# Editing a minibinder against 2-amino-3-carboxymuconate-6-semialdehyde decarboxylase

This site on 2-amino-3-carboxymuconate-6-semialdehyde decarboxylase poses a mixed chemical problem. A binder must satisfy the backbone hydrogen bonds of an exposed strand and cover nonpolar side chains, while accommodating the acids and histidines around them.

Target sequence: MRSIDIHAHISPEGYIRAVEKEEDWYGVGGLSHRFHRAVPRTMWTPEQRLTDMDSLGVDVHVLSTNAVFYCYDADAAKVAAMDWECNDYVSQLTKDHPDRFAGLANLPMQDVAAAATELERAMTQLGLKGAMIDDHVNGITYDDPQFFPLWEVAEQTAP

Starting 64-residue minibinder: MEYTLEEQLKYIESFDRAFRRYYGDRIEEAKYYKDGDALVASYKLKNKKIFTFVFEDGEIILLF

Co-folded model of the target and the binder:
Amino acid sequence: MRSIDIHAHISPEGYIRAVEKEEDWYGVGGLSHRFHRAVPRTMWTPEQRLTDMDSLGVDVHVLSTNAVFYCYDADAAKVAAMDWECNDYVSQLTKDHPDRFAGLANLPMQDVAAAATELERAMTQLGLKGAMIDDHVNGITYDDPQFFPLWEVAEQTAP
Amino acid sequence: MEYTLEEQLKYIESFDRAFRRYYGDRIEEAKYYKDGDALVASYKLKNKKIFTFVFEDGEIILLF
């Protein structure tokens, strides 16, 4: 029987280094840094995570960055750049450990065109299995037609 | 932002109605179920592609 955890949140290596230097990372800082220091497993290296998974008998983590990295109220171009780095990192982990890690993209949902572009990249180039998103974008829920182009990209790129 | 269970159910129903309206007859089958605290909507399209939306803790996981 395979044990799979779909809420396995990680921090990108670049963010971890910024926390260590007490520097903002694409505008993520302050309270977010305090949260990550207080919850050490969010700052684990892949090796520490694998060791914990082995000790608990968990076969697969479906990796994503946690909710502090959504940033839907921030500048879209900055968030898109951050997501590019986040998704590359998650992708590399899944390629390094394909039997233990699968990955979900973070998307710049405040800019649907940018989110669609990043989702296409995540699915067709990075081998990610989907995305993790907040349940709304600045008060707008996903029944709004503005998000439908994103679902079309998902259809076009799904295996 | 946290929602009551009633608000979350209304959201999921509104999303499902919008998704079905947009995709229309391209949807071959839809399944709705609970997996622990998660609510899951899975749509199989006529082109065999499956969209799965997992609604949990104010977040949505999209699986393709």
């Amino acid at each position: 029987m395979r044990s799979i955890d779909i809420h396995a949140h990680i921090s990108p290596e670049g963010y971890i280094r910024a926390v260590e230097k007490e520097e903002d990372w694409y505008g993520v800082g302050g309270l977010s840094h305090r949260f990550h220091r207080a919850v050490p497993r969010t700052m684990w290296t892949p090796e520490q995570r694998l060791t914990d998974m082995d000790s608990l008998g968990v076969d697969v983590h479906v990796l994503s960055t946690n909710a502090v990295f959504y940033c839907y109220d921030a500048d879209a171009a900055k968030v898109a750049a951050m997501d590019w780095e986040c998704n590359d990192y998650v992708s590399q982990l899944t390629k390094d450990h394909p039997d233990r890690f699968a990955g979900l993209a973070n998307l710049p949902m405040q800019d649907v065109a940018a989110a669609a572009t990043e989702l296409e990249r995540a699915m067709t180039q990075l081998g990610l299995k989907g995305a993790m998103i907040d349940d709304h974008v600045n008060g707008i829920t996903y029944d709004d037609p503005q998000f439908f182009p994103l679902w079309e990209v998902a259809e076009q790129t799904a295996p | 932002m946290e929602y009551t269970l009633e608000e979350q159910l209304k959201y999921i129903e509104s999303f499902d109605r919008a998704f079905r309206r947009y995709y229309g007859d391209r949807i071959e089958e839809a399944k709705y179920y609970k997996d622990g605290d998660a609510l899951v909507a899975s749509y199989k399209l006529k082109n065999k592609k499956i969209f799965t939306f997992v609604f949990e803790d104010g977040e949505i996981i999209l699986l393709f």

The binder pairs its fourth strand with the target strand and lays its helix across target Y142, F148 and W151. All structures and outcomes here are computational predictions about the interface, not measurements. Each design is made from, and compared with, the best so far, called the incumbent. Edited positions always belong to the binder.

## I to V at position 60

Predicted binding is unchanged, and the starting design remains the incumbent. V60 keeps the backbone hydrogen bond to target I133 and still touches target I133, D135 and Y142, so the extra carbon appears dispensable.

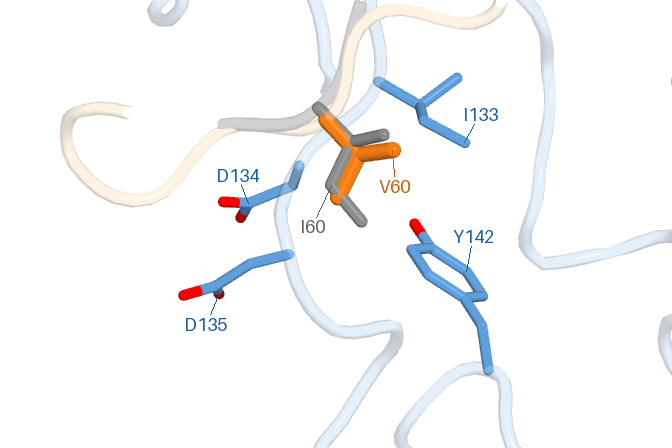
I to V at position 60, with the old side chain gray, the new one orange and target I133, D135 and Y142 blue. Throughout, dashed lines are the polar contacts of just the one model drawn; the description keeps to bonds found in a majority of the models.

## L to E at position 62 and F to Y at position 64

The pair brings a large predicted loss and is discarded. In the incumbent, L62 rests against target A131 and I133, and F64 sits among target L119, M123, A154 and A158. The edited binder cannot be placed reliably, but burying a charge and a hydroxyl there is plausibly costly.

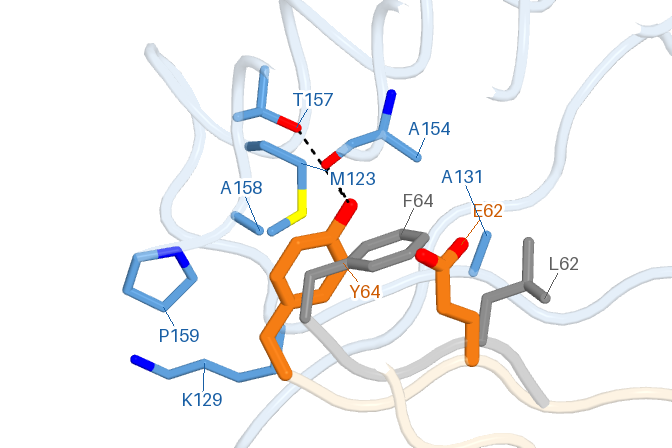
L to E at position 62 and F to Y at position 64, near target M123, A131 and A154.

## F to H at position 64

This edit is expected to reduce affinity, so F64 stays. The bound arrangement is again uncertain, though a smaller, more polar ring probably suits the pocket at target L119 and M123 less well.

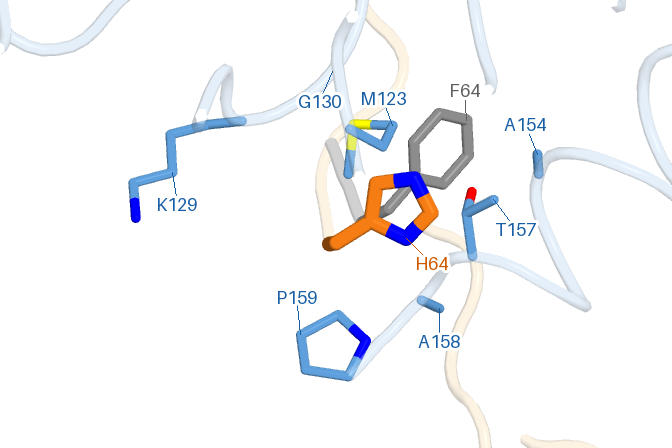
F to H at position 64, near target M123, A154 and A158.

## S to G at position 14

The edit is predicted to be harmless, but is not adopted. Both residues only graze target D143, leaving little contact to lose.

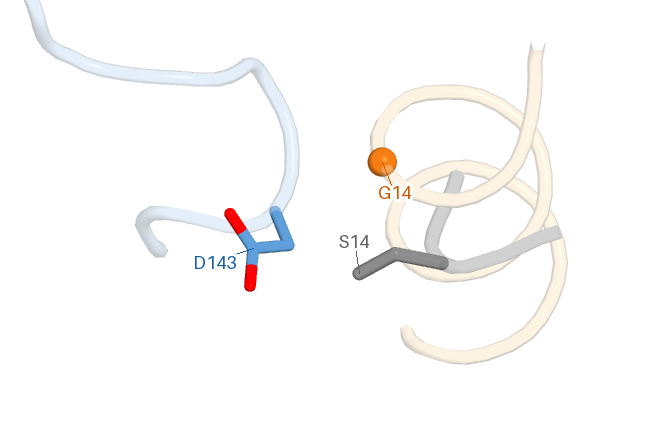
S to G at position 14, beside target D143.

## I to A at position 61

Predicted binding is improved, and this design becomes the incumbent. I61 touches target I6, L104 and M132, whereas A61 reaches only the last. However, binder L63 now meets target L104, and binder E59 hydrogen-bonds to target H9. Less bulk may let the strand settle better.

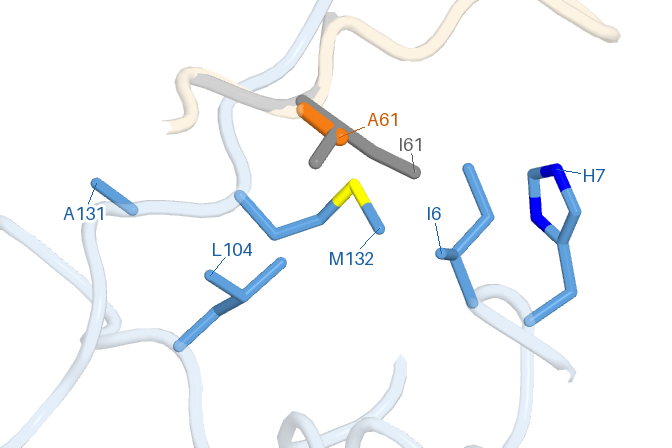
I to A at position 61, near target I6, L104 and M132.

## F to H at position 15 and L to E at position 63

Together these edits are predicted to be harmful, and neither is kept. On the helix, H15 retains target Y142 but trades target W151 for D135. On the strand, E63 leaves target L104 for I4. Either loss of nonpolar packing could be responsible.

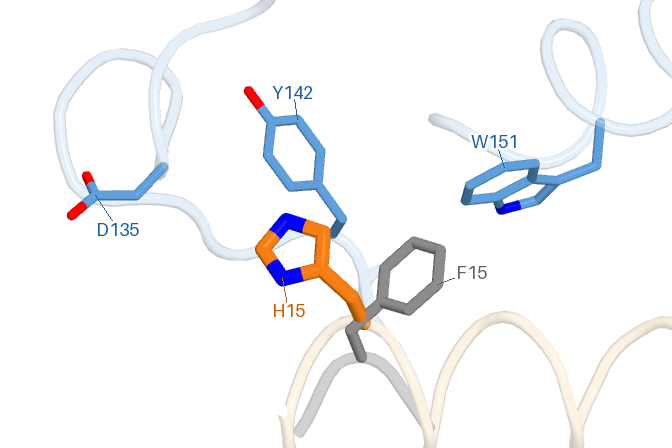
F to H at position 15, near target D135, Y142 and W151.

## A to S at position 18

A predicted gain makes this design the incumbent. Where A18 simply lies against target D143, S18 hydrogen-bonds to target W151 and the backbone of target Y142. Binder R21 also gains a bond to the target D143 backbone. A small hydroxyl seems to satisfy polar groups here without crowding the helix.

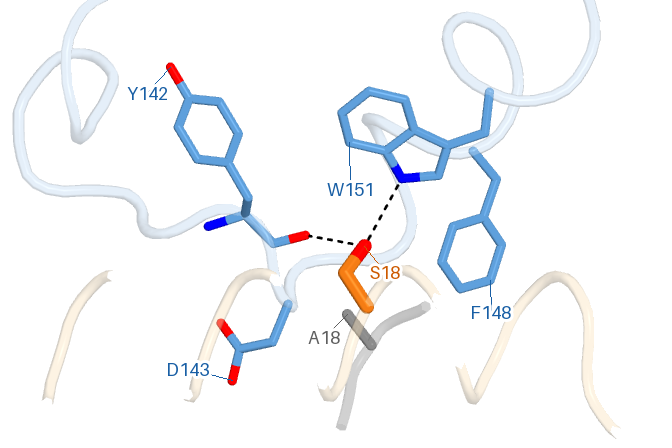
A to S at position 18, near target Y142, D143 and W151.

## F to L at position 51

This design leaves predicted binding unchanged, and F51 stays. Contact shifts from target E155 and A158 to target A154 and E155, suggesting that either nonpolar side chain can cover this stretch of target helix.

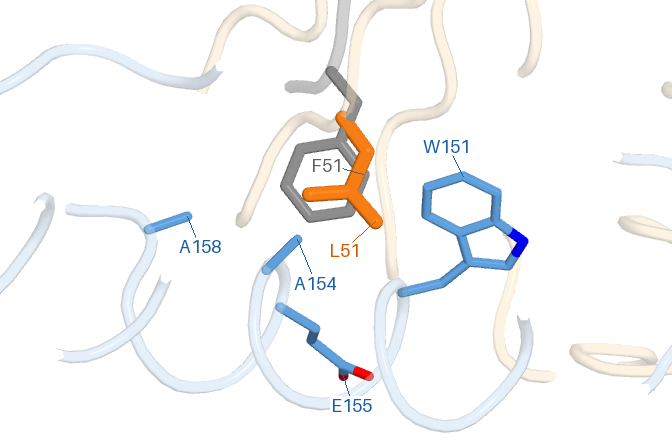
F to L at position 51, near target A154, E155 and A158.

## S to D at position 14 and F to Y at position 15

Predicted binding is reduced, so the incumbent stands. D14 gains a hydrogen bond to target T141 but brings negative charge close to target D143. Y15 bonds to the target D135 backbone but loses target W151. Repulsion or lost aromatic packing may outweigh the new bonds.

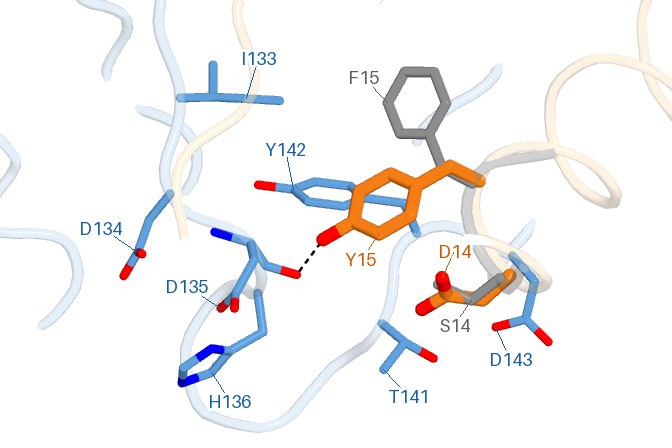
S to D at position 14 and F to Y at position 15, near target D135, T141, Y142 and D143.

## Y to F at position 11 and L to F at position 62

The result is a predicted loss, and both edits are dropped. Lacking the hydroxyl, F11 keeps target D135 but loses target H136 and T141. F62 preserves its backbone bond while its side chain moves from target A131 and I133 to target W151 and A154. The two effects cannot be separated.

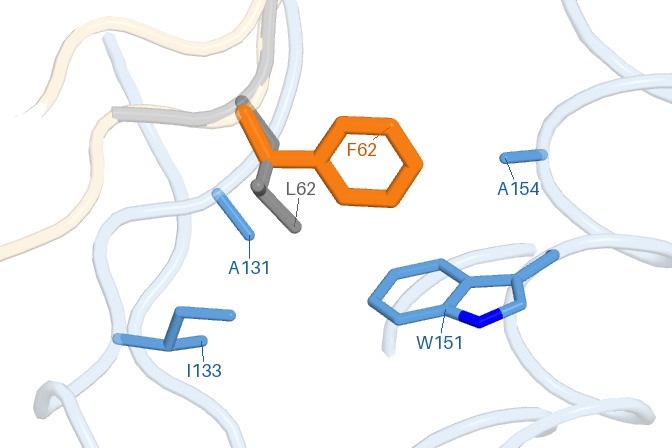
L to F at position 62, near target A131, I133, W151 and A154.

## Y to R at position 3 and E to M at position 56

This pair is expected to enhance affinity and is carried forward. R3 replaces a hydrogen bond to target D135 with a salt bridge. M56 gives up a hydrogen bond to target H7 but lies across target I6, H7 and M132. Charge pairing and wider nonpolar coverage may both contribute.

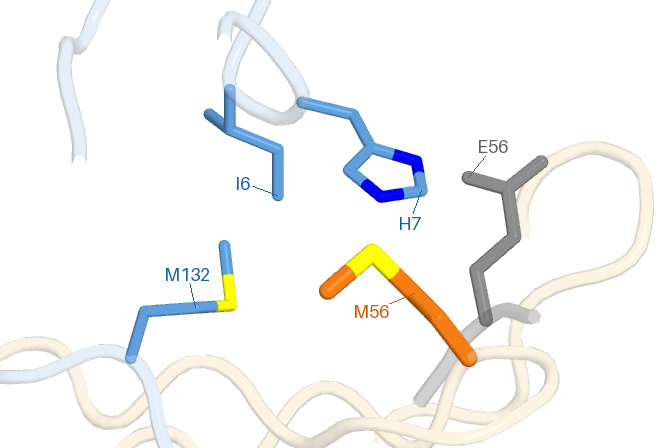
E to M at position 56, near target I6, H7 and M132.

## A to V at position 61 and F to P at position 64

These edits reduce predicted binding and are set aside. V61 adds contact with target L104. P64, which has no amide hydrogen, loses the backbone bond to target K129 along with packing against target L119 and G130. Binder L62 also loses packing, suggesting that the strand's end loosens.

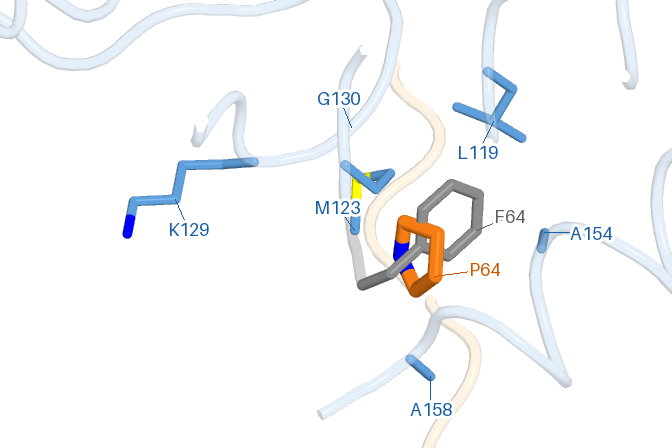
F to P at position 64, near target L119, M123 and K129.

## S to N at position 18

The edit is predicted to be harmful, and S18 stays. In the current incumbent, S18 touches target D143 and bonds to its backbone. N18 keeps that bond but leans on target F148 instead. The larger amide may fit less well, although the contacts alone do not explain the result.

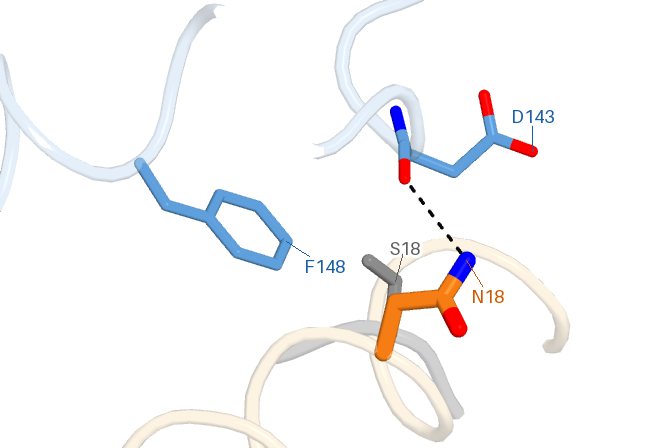
S to N at position 18, near target D143 and F148.

## S to W at position 18 and R to H at position 26

A large predicted loss rules out this design. W18 touches target Y142, D143, F148 and W151 but lacks the serine's hydrogen bond, while H26 forfeits the salt bridge to target E155. Crowding under the helix, the missing charge pair, or both may be responsible.

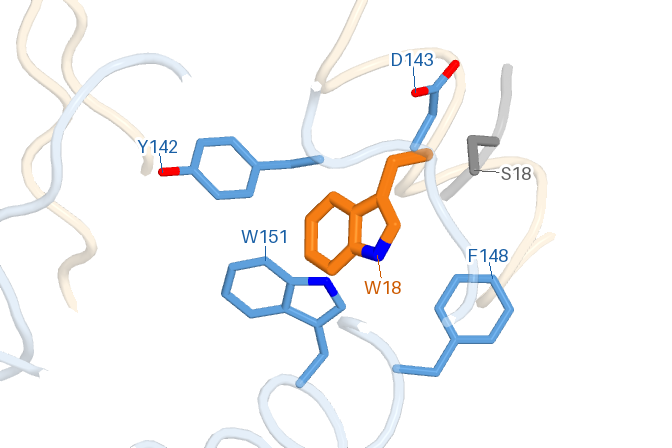
S to W at position 18, near target Y142, D143, F148 and W151.

## L to R at position 45

Predicted binding is reduced, and L45 is retained. On the second strand, R45 turns packing against target E155 into a salt bridge. That acid already pairs with binder R26, so another cation may add little. Binder Y11 also loses two hydrogen bonds to the target backbone.

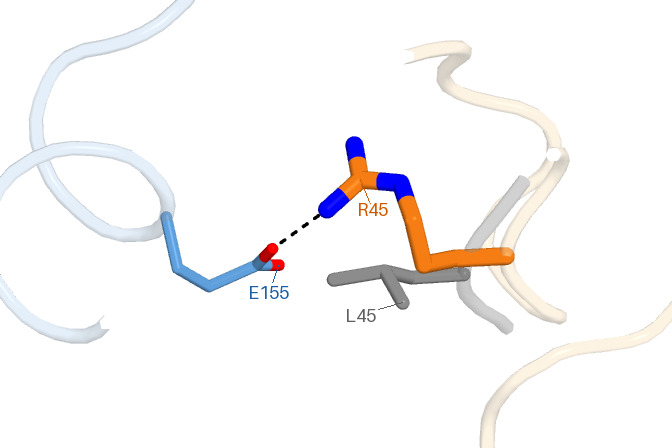
L to R at position 45, beside target E155.

## Y to M at position 11 and F to Y at position 53

The combination is expected to reduce affinity and is not kept. M11 still touches target D135 and T141 but lacks the tyrosine's bonds to the backbone of target D135 and Y142. Y53 loses contact with target W151. Neither effect is isolated.

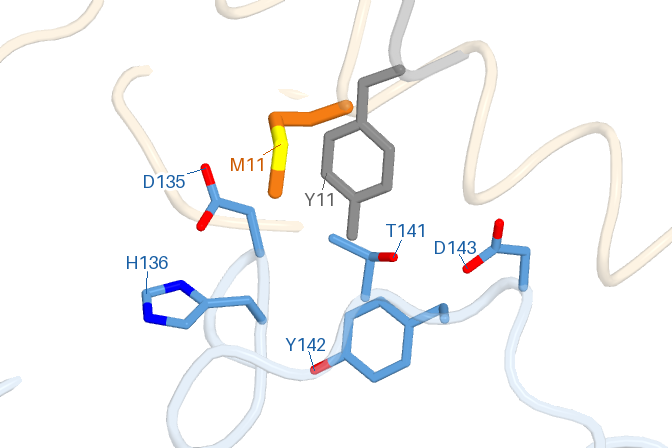
Y to M at position 11, near target D135, T141 and Y142.

## A to D at position 38 and F to V at position 53

This pair is predicted to be helpful and enters the incumbent. A38 has no stable partner on the target, whereas D38 hydrogen-bonds to target H7. V53 gives up target W151, and binder R3 gains a salt bridge to target D134. The new polar contacts may outweigh the lost packing, or the smaller valine may ease the fit.

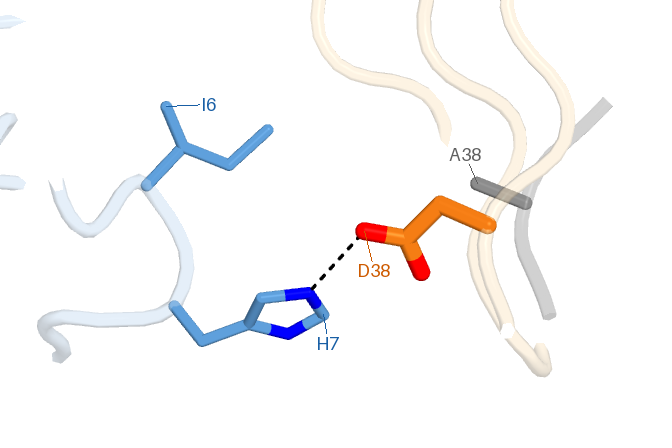
A to D at position 38, near target I6 and H7.

## Y to H at position 11 and I to K at position 60

The design shows a predicted loss, leaving the incumbent in place. H11 no longer reaches target T141. K60 keeps the strand pairing and forms a salt bridge with target D135, but stops packing against target I133. The bridge may not repay the cost of partly burying a charge.

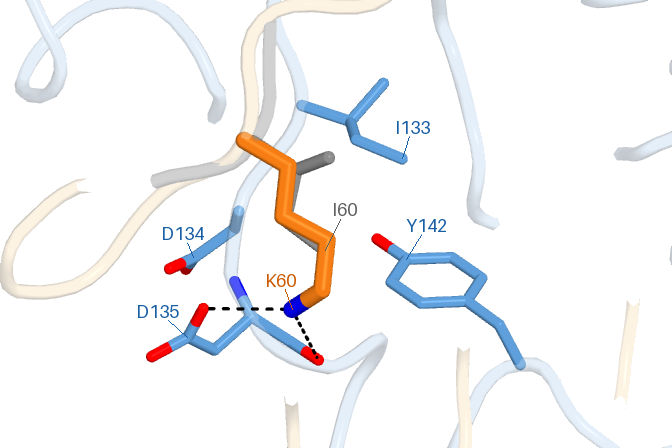
I to K at position 60, near target I133, D135 and Y142.

## Y to F at position 23

Predicted binding is unchanged, and Y23 stays. F23 loses the hydrogen bond to the target W151 backbone but still covers target W151 and E155, so the hydroxyl appears to add little.

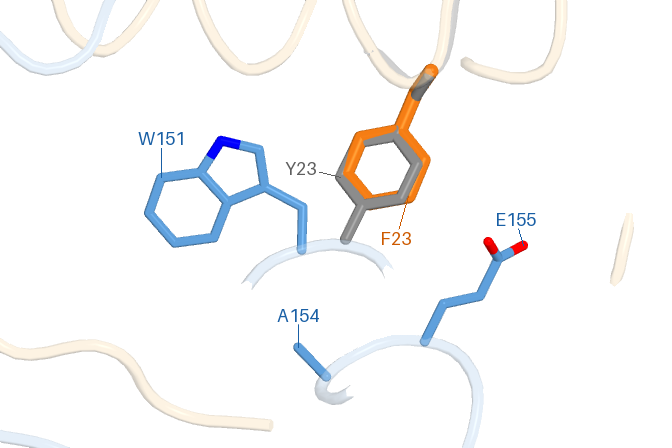
Y to F at position 23, near target W151, A154 and E155.

## The final design and what the predictions favor

The best design carries Y to R at position 3, A to S at position 18, A to D at position 38, F to V at position 53, E to M at position 56 and I to A at position 61. Its interface is confidently modelled, and its predicted binding is greatly improved over the start.

Final sequence: MERTLEEQLKYIESFDRSFRRYYGDRIEEAKYYKDGDDLVASYKLKNKKIFTVVFMDGEIALLF

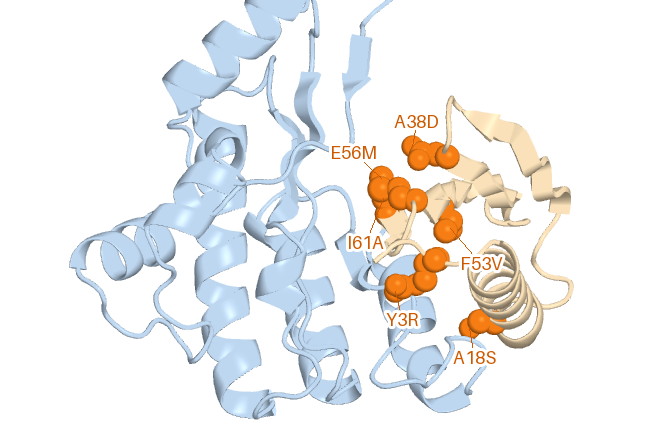
The final complex, with the target pale blue, the binder pale orange and side chains that differ from the start as orange spheres.

The predictions favor a binder that extends the target's sheet through backbone bonds at positions 58, 60, 62 and 64. The preferred side chains there are nonpolar: I or V at 60, a small A at 61, L at 62 and F at 64. On the binder helix, they favor a small hydroxyl at 18, with Y11 and F15 retained, although those two are only tested in paired edits. Position 23 accepts Y or F, and position 51 accepts F or L.

Around this core, the favored design sets R3 against target D134 and D135, R26 against target E155, D38 against target H7, and M56 over target I6 and M132. The predictions argue against polar or charged replacements along the strand's packed positions, proline at its end, extra bulk at 18 and an acid beside target D143. As R at position 45 shows, an added salt bridge does not guarantee a predicted gain.